# Replacements in an antibody Fv modelled against a Williamsia DUF3263 protein

The target is a DUF3263 domain-containing protein from Williamsia, and the sequence used may be a single domain of it.

Target: MATSDTSAPVVSAAAVLAFGRRWSAYGGGPAEDIMVEFGWTSDRFFTELLQLLSTHPPGDLPAPVVASMIEVCRRRIWMGQ

Starting Fv: VH: QVQLVQSGAEVKKPGSSVKVSCKASGGTYSSYVISWVRQAPGQGLEWMGWINIKKGKKNYAQKFQGRVIITADESSNTAYMELNSLKSEDTAVYYCAKIERLDDPLIRGLEVEVIGIWGQGTMVTVSS VL: DIVLTQTPLSLPVSLGDQASISCRSSQSLSDGNPFNYLHWYLQKPGQSPKLLIYKTSNRFSGVPDRFSGSGSGTDFTLKISRVEAEDLGVYFCSQADSKVRYTFGAGTKLELK

Predicted starting complex, target first:
Amino acid sequence: MATSDTSAPVVSAAAVLAFGRRWSAYGGGPAEDIMVEFGWTSDRFFTELLQLLSTHPPGDLPAPVVASMIEVCRRRIWMGQ
Amino acid sequence: QVQLVQSGAEVKKPGSSVKVSCKASGGTYSSYVISWVRQAPGQGLEWMGWINIKKGKKNYAQKFQGRVIITADESSNTAYMELNSLKSEDTAVYYCAKIERLDDPLIRGLEVEVIGIWGQGTMVTVSS
Amino acid sequence: DIVLTQTPLSLPVSLGDQASISCRSSQSLSDGNPFNYLHWYLQKPGQSPKLLIYKTSNRFSGVPDRFSGSGSGTDFTLKISRVEAEDLGVYFCSQADSKVRYTFGAGTKLELK
């Protein structure tokens, strides 16, 4: 009998950060684009991005940009829309 | 279409409390973020706070911190606003309203969250 | 907190007039903050407020094209090209800051001369 194959694409921290950088000025990006690119809900994406920014912020991002991205993550997680 | 239906008018004595309900129905099954705004007679609009019904996250206006308690019951999709230690200046119409996430019609992905659909209002009269 | 100052507070008009309502913010809006935009509401007599214009210039669903919004930074304007009886009421501008705290202008009453 055939078994279902439910493997998910491999998601890199770099891809998550790049999406976040691209969309931060626009409120973080559309949920459907996140699902297409990462296979994640908005909640999961912004939780993962927030964790990355909080623990291993990329060295090439100025601190005010990192702070702005964190603020977007928190809003998207807490507003839940 | 989303509808917000509020509880009926209340008359209260100074020093007491009032609890206004706001039942959300229609629209998607996604979570609702409900904002509370009041309007004293002949006056402008004054934001009080909001709650995400599903997640329980809330935020209060500084003016009302310590006097307002905003809660929700996810199972009935209802938000509540309780205002304590009432004074005559708390006489107002209390509105609930849904925060909407709206697209820019020209620029996809440029979205904003804005207070959108409003309930009918609940008159609360505080008289000595 | 961001203070929104509306002018005028009362705007007497004749039907068919153009009308212009100003809202000035105490701080620049939309400067790198994707949440901090200016919106407009209309409250008709005896009714709840209704969203009219969001994000400076976008008409909400069902709003006639005689309404237009413009502005940037601290200065914003709502215009009505030809006032109709159904446009009478109180107009409020509004914004939310980065912590999702809302403020409203004091309102502009659009009324018949």

The site combines helical residues, including W23, D33, D43, E71, V72 and R75 to M79, with loop residues, including A25 to G27, P30, G80 and Q81. Binder residues carry the prefix HC (heavy chain) or LC (light chain), and target residues carry none. Numbering is sequential along each chain.

All structures and binding changes come from computational modelling, not measurement. Each mutant is built on, and compared with, the incumbent, the best design so far.

## HC N52Y and HC I99V

The predicted grip of the HC N52Y/I99V mutant loosens sharply. In the incumbent, HC N52 hydrogen-bonds to the W78 backbone and HC I99 rests against M79. The mutant cannot be placed reliably, and the bulkier tyrosine and shorter valine could each be responsible.

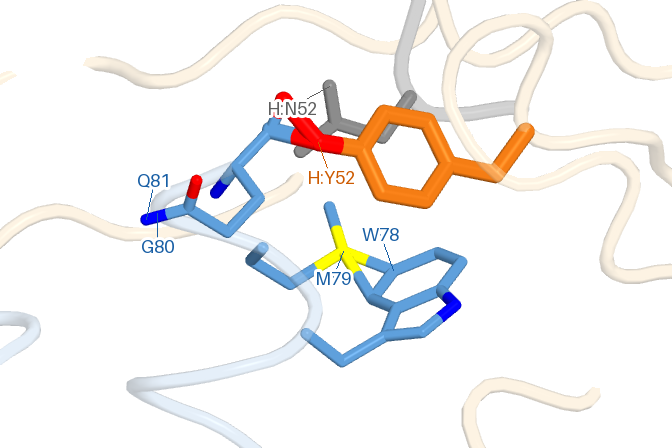
HC N52Y near W78, M79, G80 and Q81, with the old side chain gray, the new one orange and the target blue. The close-ups each come from a single predicted structure, whose polar contacts are dashed; a bond that most other predictions lack is treated as absent in the text.

## HC G109S

In silico, the affinity of HC G109S is on par with the incumbent's. Glycine grazes W23, Y26 and P30, whereas serine sits against W23 and P30. This CDR-H3 position apparently accepts a small side chain without profiting from it.

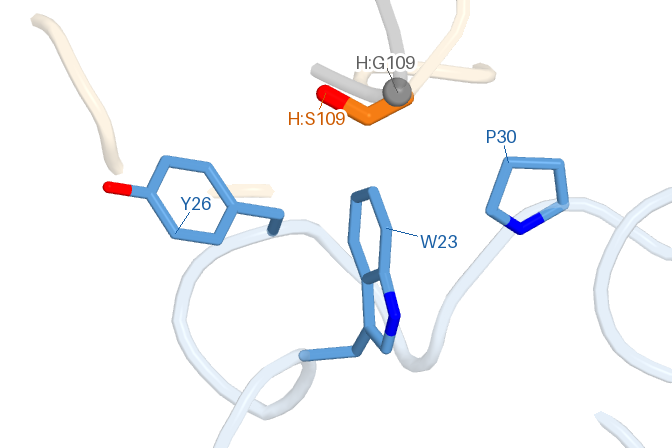
HC G109S with W23, Y26 and P30.

## HC E113Q and LC S98H

For HC E113Q with LC S98H, the computed consequence is a loss in binding. HC E113 forms a salt bridge with R75 and touches M79, while LC S98 skims E71 and R75. Removing the charge is a plausible cause, but the mutant has no dependable pose and the larger histidine may also interfere.

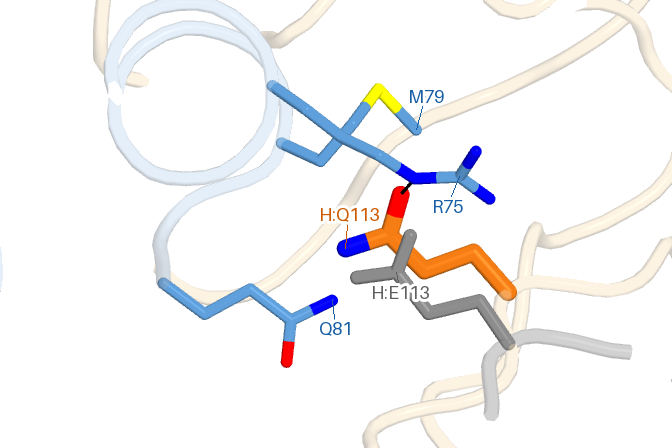
HC E113Q with R75, M79 and Q81.

## HC R108S and LC F35G

With HC R108S and LC F35G, the Fv is predicted to be an essentially unchanged partner. HC R108 gives up salt bridges with E32 and D33, and LC F35 its packing against G27, V72 and R75. The new residues only brush W23 and R75, respectively, so these conspicuous contacts seem dispensable here.

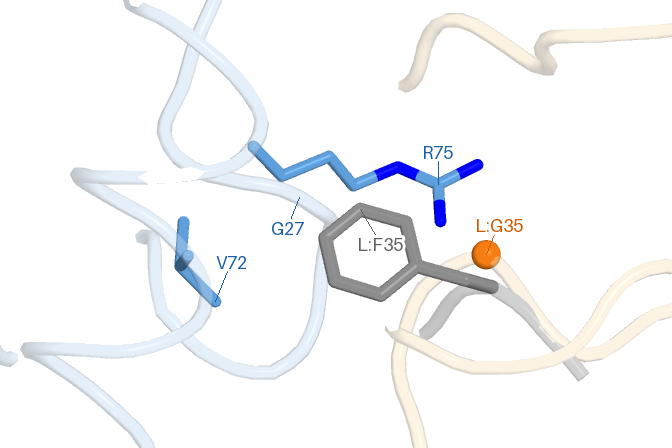
LC F35G with G27, V72 and R75.

## HC E111I

The modelled grip of HC E111I tightens, and it becomes the incumbent. Both side chains only graze Y26, though HC N52 gains a hydrogen bond to the G80 backbone. Local contacts do not explain the gain; a hydrophobic residue may better support the CDR-H3 conformation.

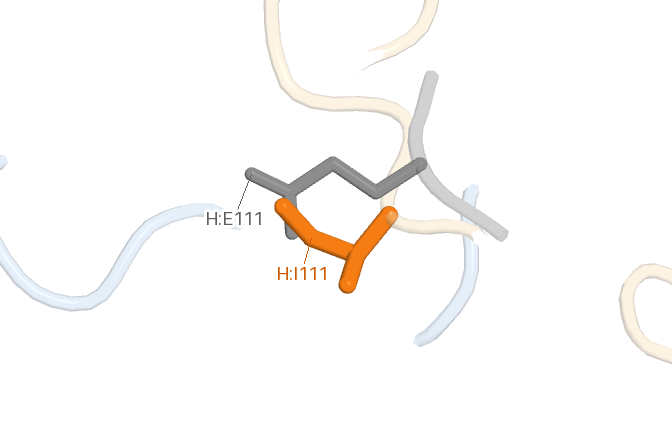
HC E111I, with no target residue close enough to be drawn.

## HC W50Y

The computed affinity of HC W50Y declines. Tyrosine meets M79 as tryptophan does, but the bond from HC N52 to G80 disappears. A smaller ring bearing a hydroxyl may suit this nonpolar neighbor less well.

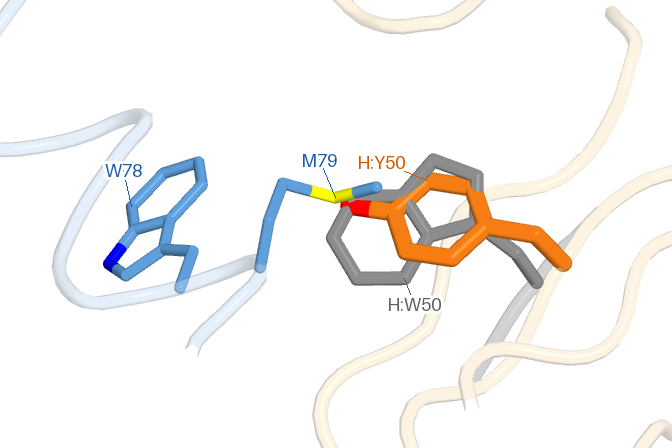
HC W50Y with W78 and M79.

## HC N52G and LC V100F

HC N52G with LC V100F brings a large predicted loss, and no trustworthy complex emerges. Glycine cannot supply the asparagine's side-chain hydrogen bonds to the W78 and G80 backbone. Phenylalanine may also crowd R75 and M79, against which the valine lies.

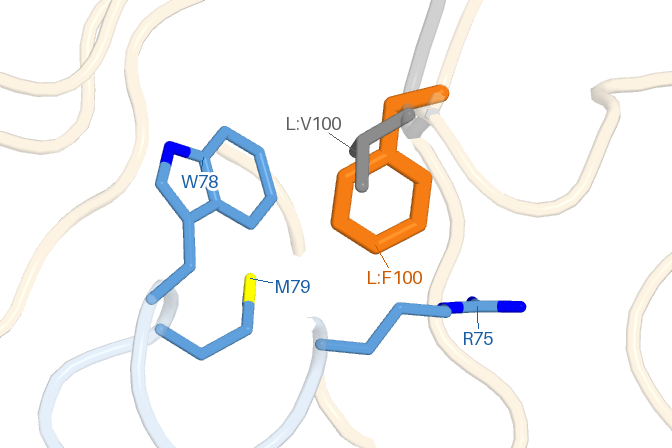
LC V100F with R75, W78 and M79.

## LC V100L

Given LC V100L, the target is expected to find the Fv an equivalent partner. Leucine keeps the contacts with R75 and M79, LC K99 reaches W78, and the HC N52 bond to G80 lapses. The slightly larger aliphatic residue seems to fit, but is not retained.

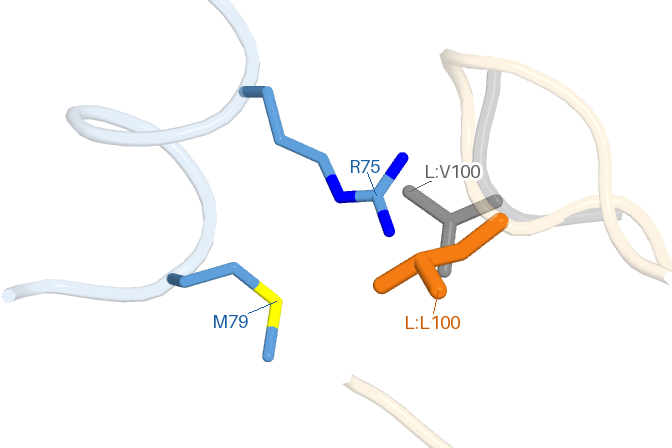
LC V100L with R75 and M79.

## HC K57I

The predicted grip of HC K57I tightens, making it the incumbent. Isoleucine takes over the lysine's contact with W78, and HC W50 now meets that ring too. An uncharged, branched side chain probably complements the indole better than a flexible, charged one.

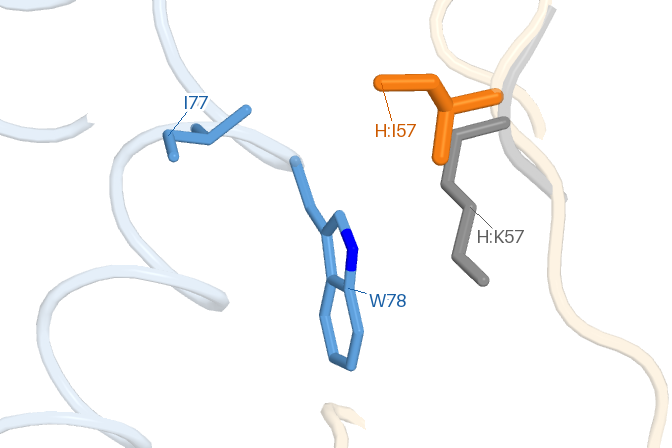
HC K57I with I77 and W78.

## LC V100L on the HC K57I background

In silico, LC V100L again matches the incumbent's affinity and is set aside. Leucine still lies against R75 and M79. HC E113 adds packing against R75, LC F35 trades G27 for E71, and HC N52 releases G80, with no evident net benefit.

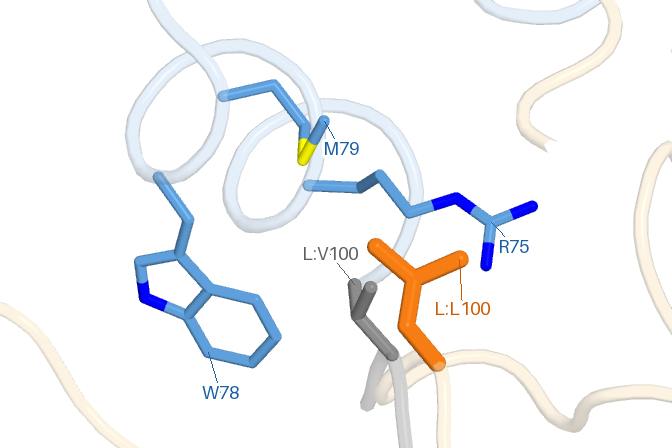
LC V100L with R75, W78 and M79.

## HC N52D and LC S98T

The modelled consequence of HC N52D with LC S98T is a large loss, with no reliable pose. Aspartate matches asparagine in size but cannot donate hydrogen bonds, which may be what the W78 and G80 backbone requires. The threonine, replacing a serine that skims E71, R75 and W78, cannot be ruled out as a cause.

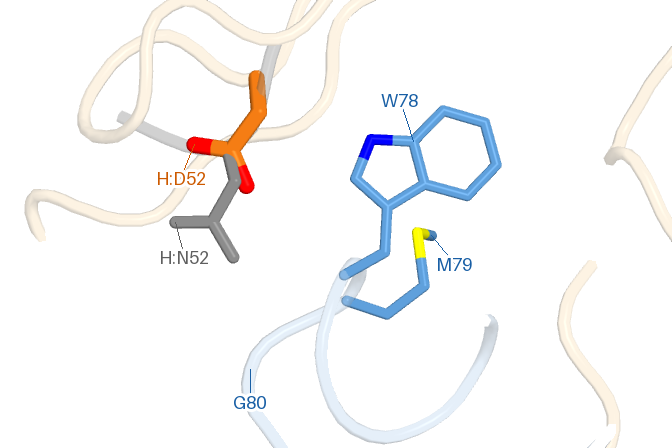
HC N52D with W78, M79 and G80.

## HC G109R and HC I111A

With HC G109R and I111A, the Fv is predicted to be a much looser partner. Arginine lies against W23 and P30 and forms a salt bridge with D33. Alanine, however, loses the isoleucine's light contacts with Y26, G29 and R76, while HC I107 leaves Y26 and HC N52 releases G80. Either replacement may disturb CDR-H3, and the new salt bridge does not compensate.

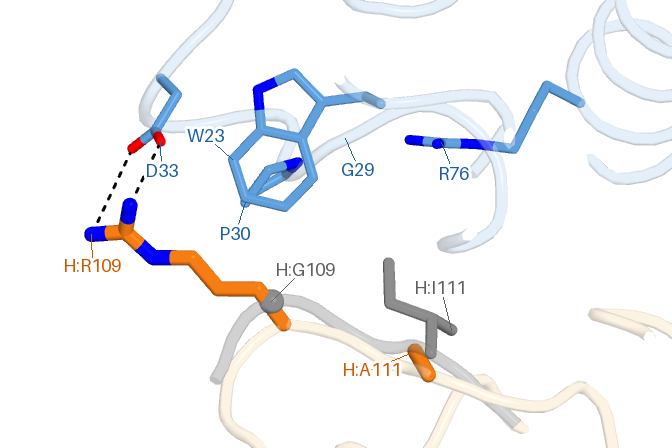
HC G109R and I111A with W23, G29, P30, D33 and R76.

## HC L110M

The computed grip of HC L110M tightens, and it is carried forward. Methionine lies against Y26 as leucine does, while LC P34 loses touch with G27. The contacts reveal no clear cause, but a flexible, sulfur-containing side chain may adapt better to the aromatic ring.

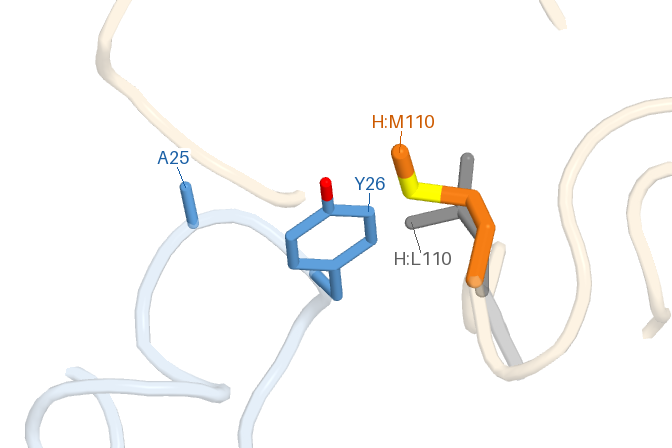
HC L110M with A25 and Y26.

## HC W50F and LC A96I

The predicted affinity of HC W50F with LC A96I is level with the incumbent's. Phenylalanine keeps W78 but loses M79, isoleucine presses against R75 where alanine only grazes it, and LC F35 picks up V72. The replacements may offset each other or both be neutral.

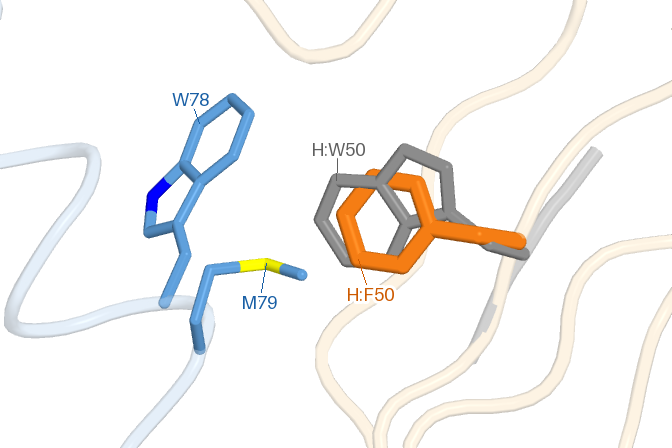
HC W50F with W78 and M79.

## HC M110I

For HC M110I, the model gives a loss in binding. Isoleucine still touches Y26, but the main-chain hydrogen bond that HC I111 makes with Y26 in the incumbent disappears. Branching close to the backbone, absent in leucine and methionine, may distort the loop.

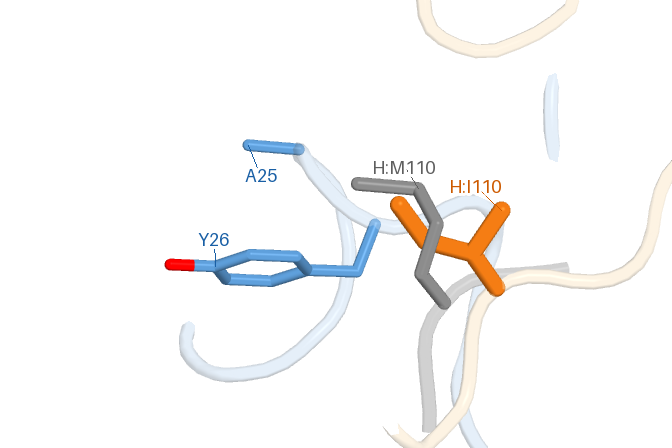
HC M110I with A25 and Y26.

## HC I111V

Given HC I111V, the target is expected to find the Fv a looser partner. Valine preserves the main-chain bond to Y26 and adds a contact with G27, so lost contacts are not the explanation. The extra bulk of isoleucine may help shape the loop.

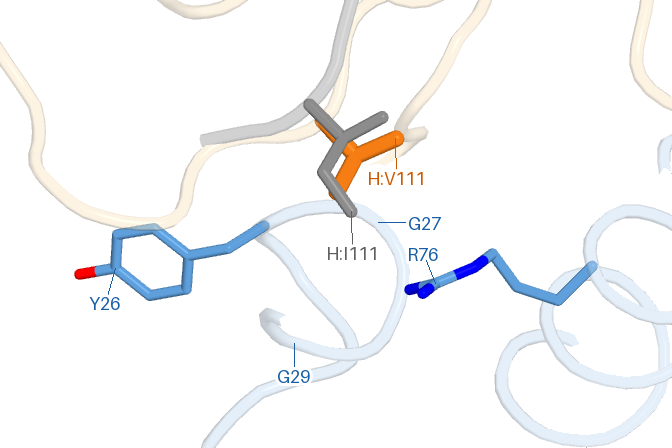
HC I111V with Y26, G27, G29 and R76.

## HC R101S and LC V100L

The modelled grip of HC R101S with LC V100L tightens, and both are kept. Serine removes a positive charge from beside R76 and only brushes M79 and Q81. Leucine holds R75 and M79 but not W78, and LC N33 gains a hydrogen bond to S68. Since LC V100L alone is neutral on earlier backgrounds, relief of charge repulsion is the likelier cause, although HC R101S is never tested alone.

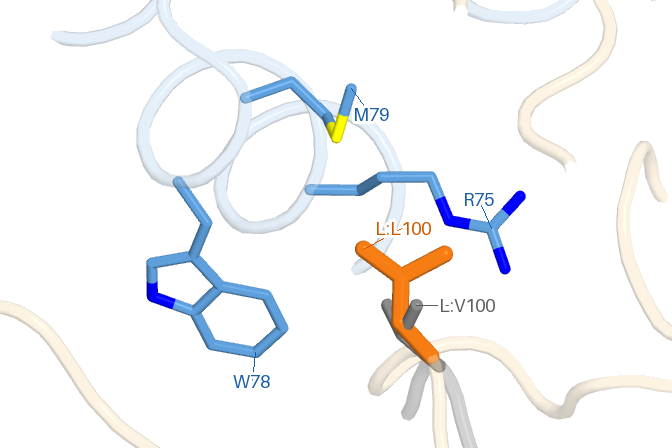
LC V100L with R75, W78 and M79.

## The resulting design

The best design carries HC K57I, R101S, L110M and E111I with LC V100L. It is predicted to bind far better than the starting Fv, through a confidently modelled interface.

Final Fv: VH: QVQLVQSGAEVKKPGSSVKVSCKASGGTYSSYVISWVRQAPGQGLEWMGWINIKKGIKNYAQKFQGRVIITADESSNTAYMELNSLKSEDTAVYYCAKIESLDDPLIRGMIVEVIGIWGQGTMVTVSS VL: DIVLTQTPLSLPVSLGDQASISCRSSQSLSDGNPFNYLHWYLQKPGQSPKLLIYKTSNRFSGVPDRFSGSGSGTDFTLKISRVEAEDLGVYFCSQADSKLRYTFGAGTKLELK

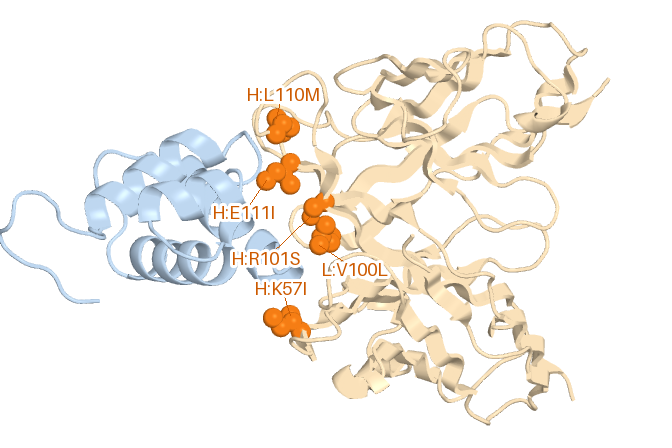
The whole final complex, with the target pale blue, the binder pale orange and the side chains that differ from the start as orange spheres.

## What the predictions favor

Around W78 and M79, the predictions favor a nonpolar surface formed by HC V33, W50, I57 and I99 and LC L100, where valine also serves. Y26 is best met by methionine at HC 110, with isoleucine at HC 111 supplying a main-chain hydrogen bond.

The polar anchors in the model are HC N52 to the W78 backbone, HC K55 to D43 and the I77 backbone, and HC E113 to R75. LC P34, D97 and S98 add backbone hydrogen bonds to R75. Every mutant altering HC N52 or E113 fares worse, though always with a second replacement. Near R76, a small neutral residue at HC 101 appears preferable to arginine.

The predictions disfavor tyrosine at HC 50, isoleucine at HC 110, and glutamate or a smaller aliphatic residue at HC 111. Salt bridges to E32 and D33 show no clear benefit, and added contacts do not by themselves mean tighter predicted binding.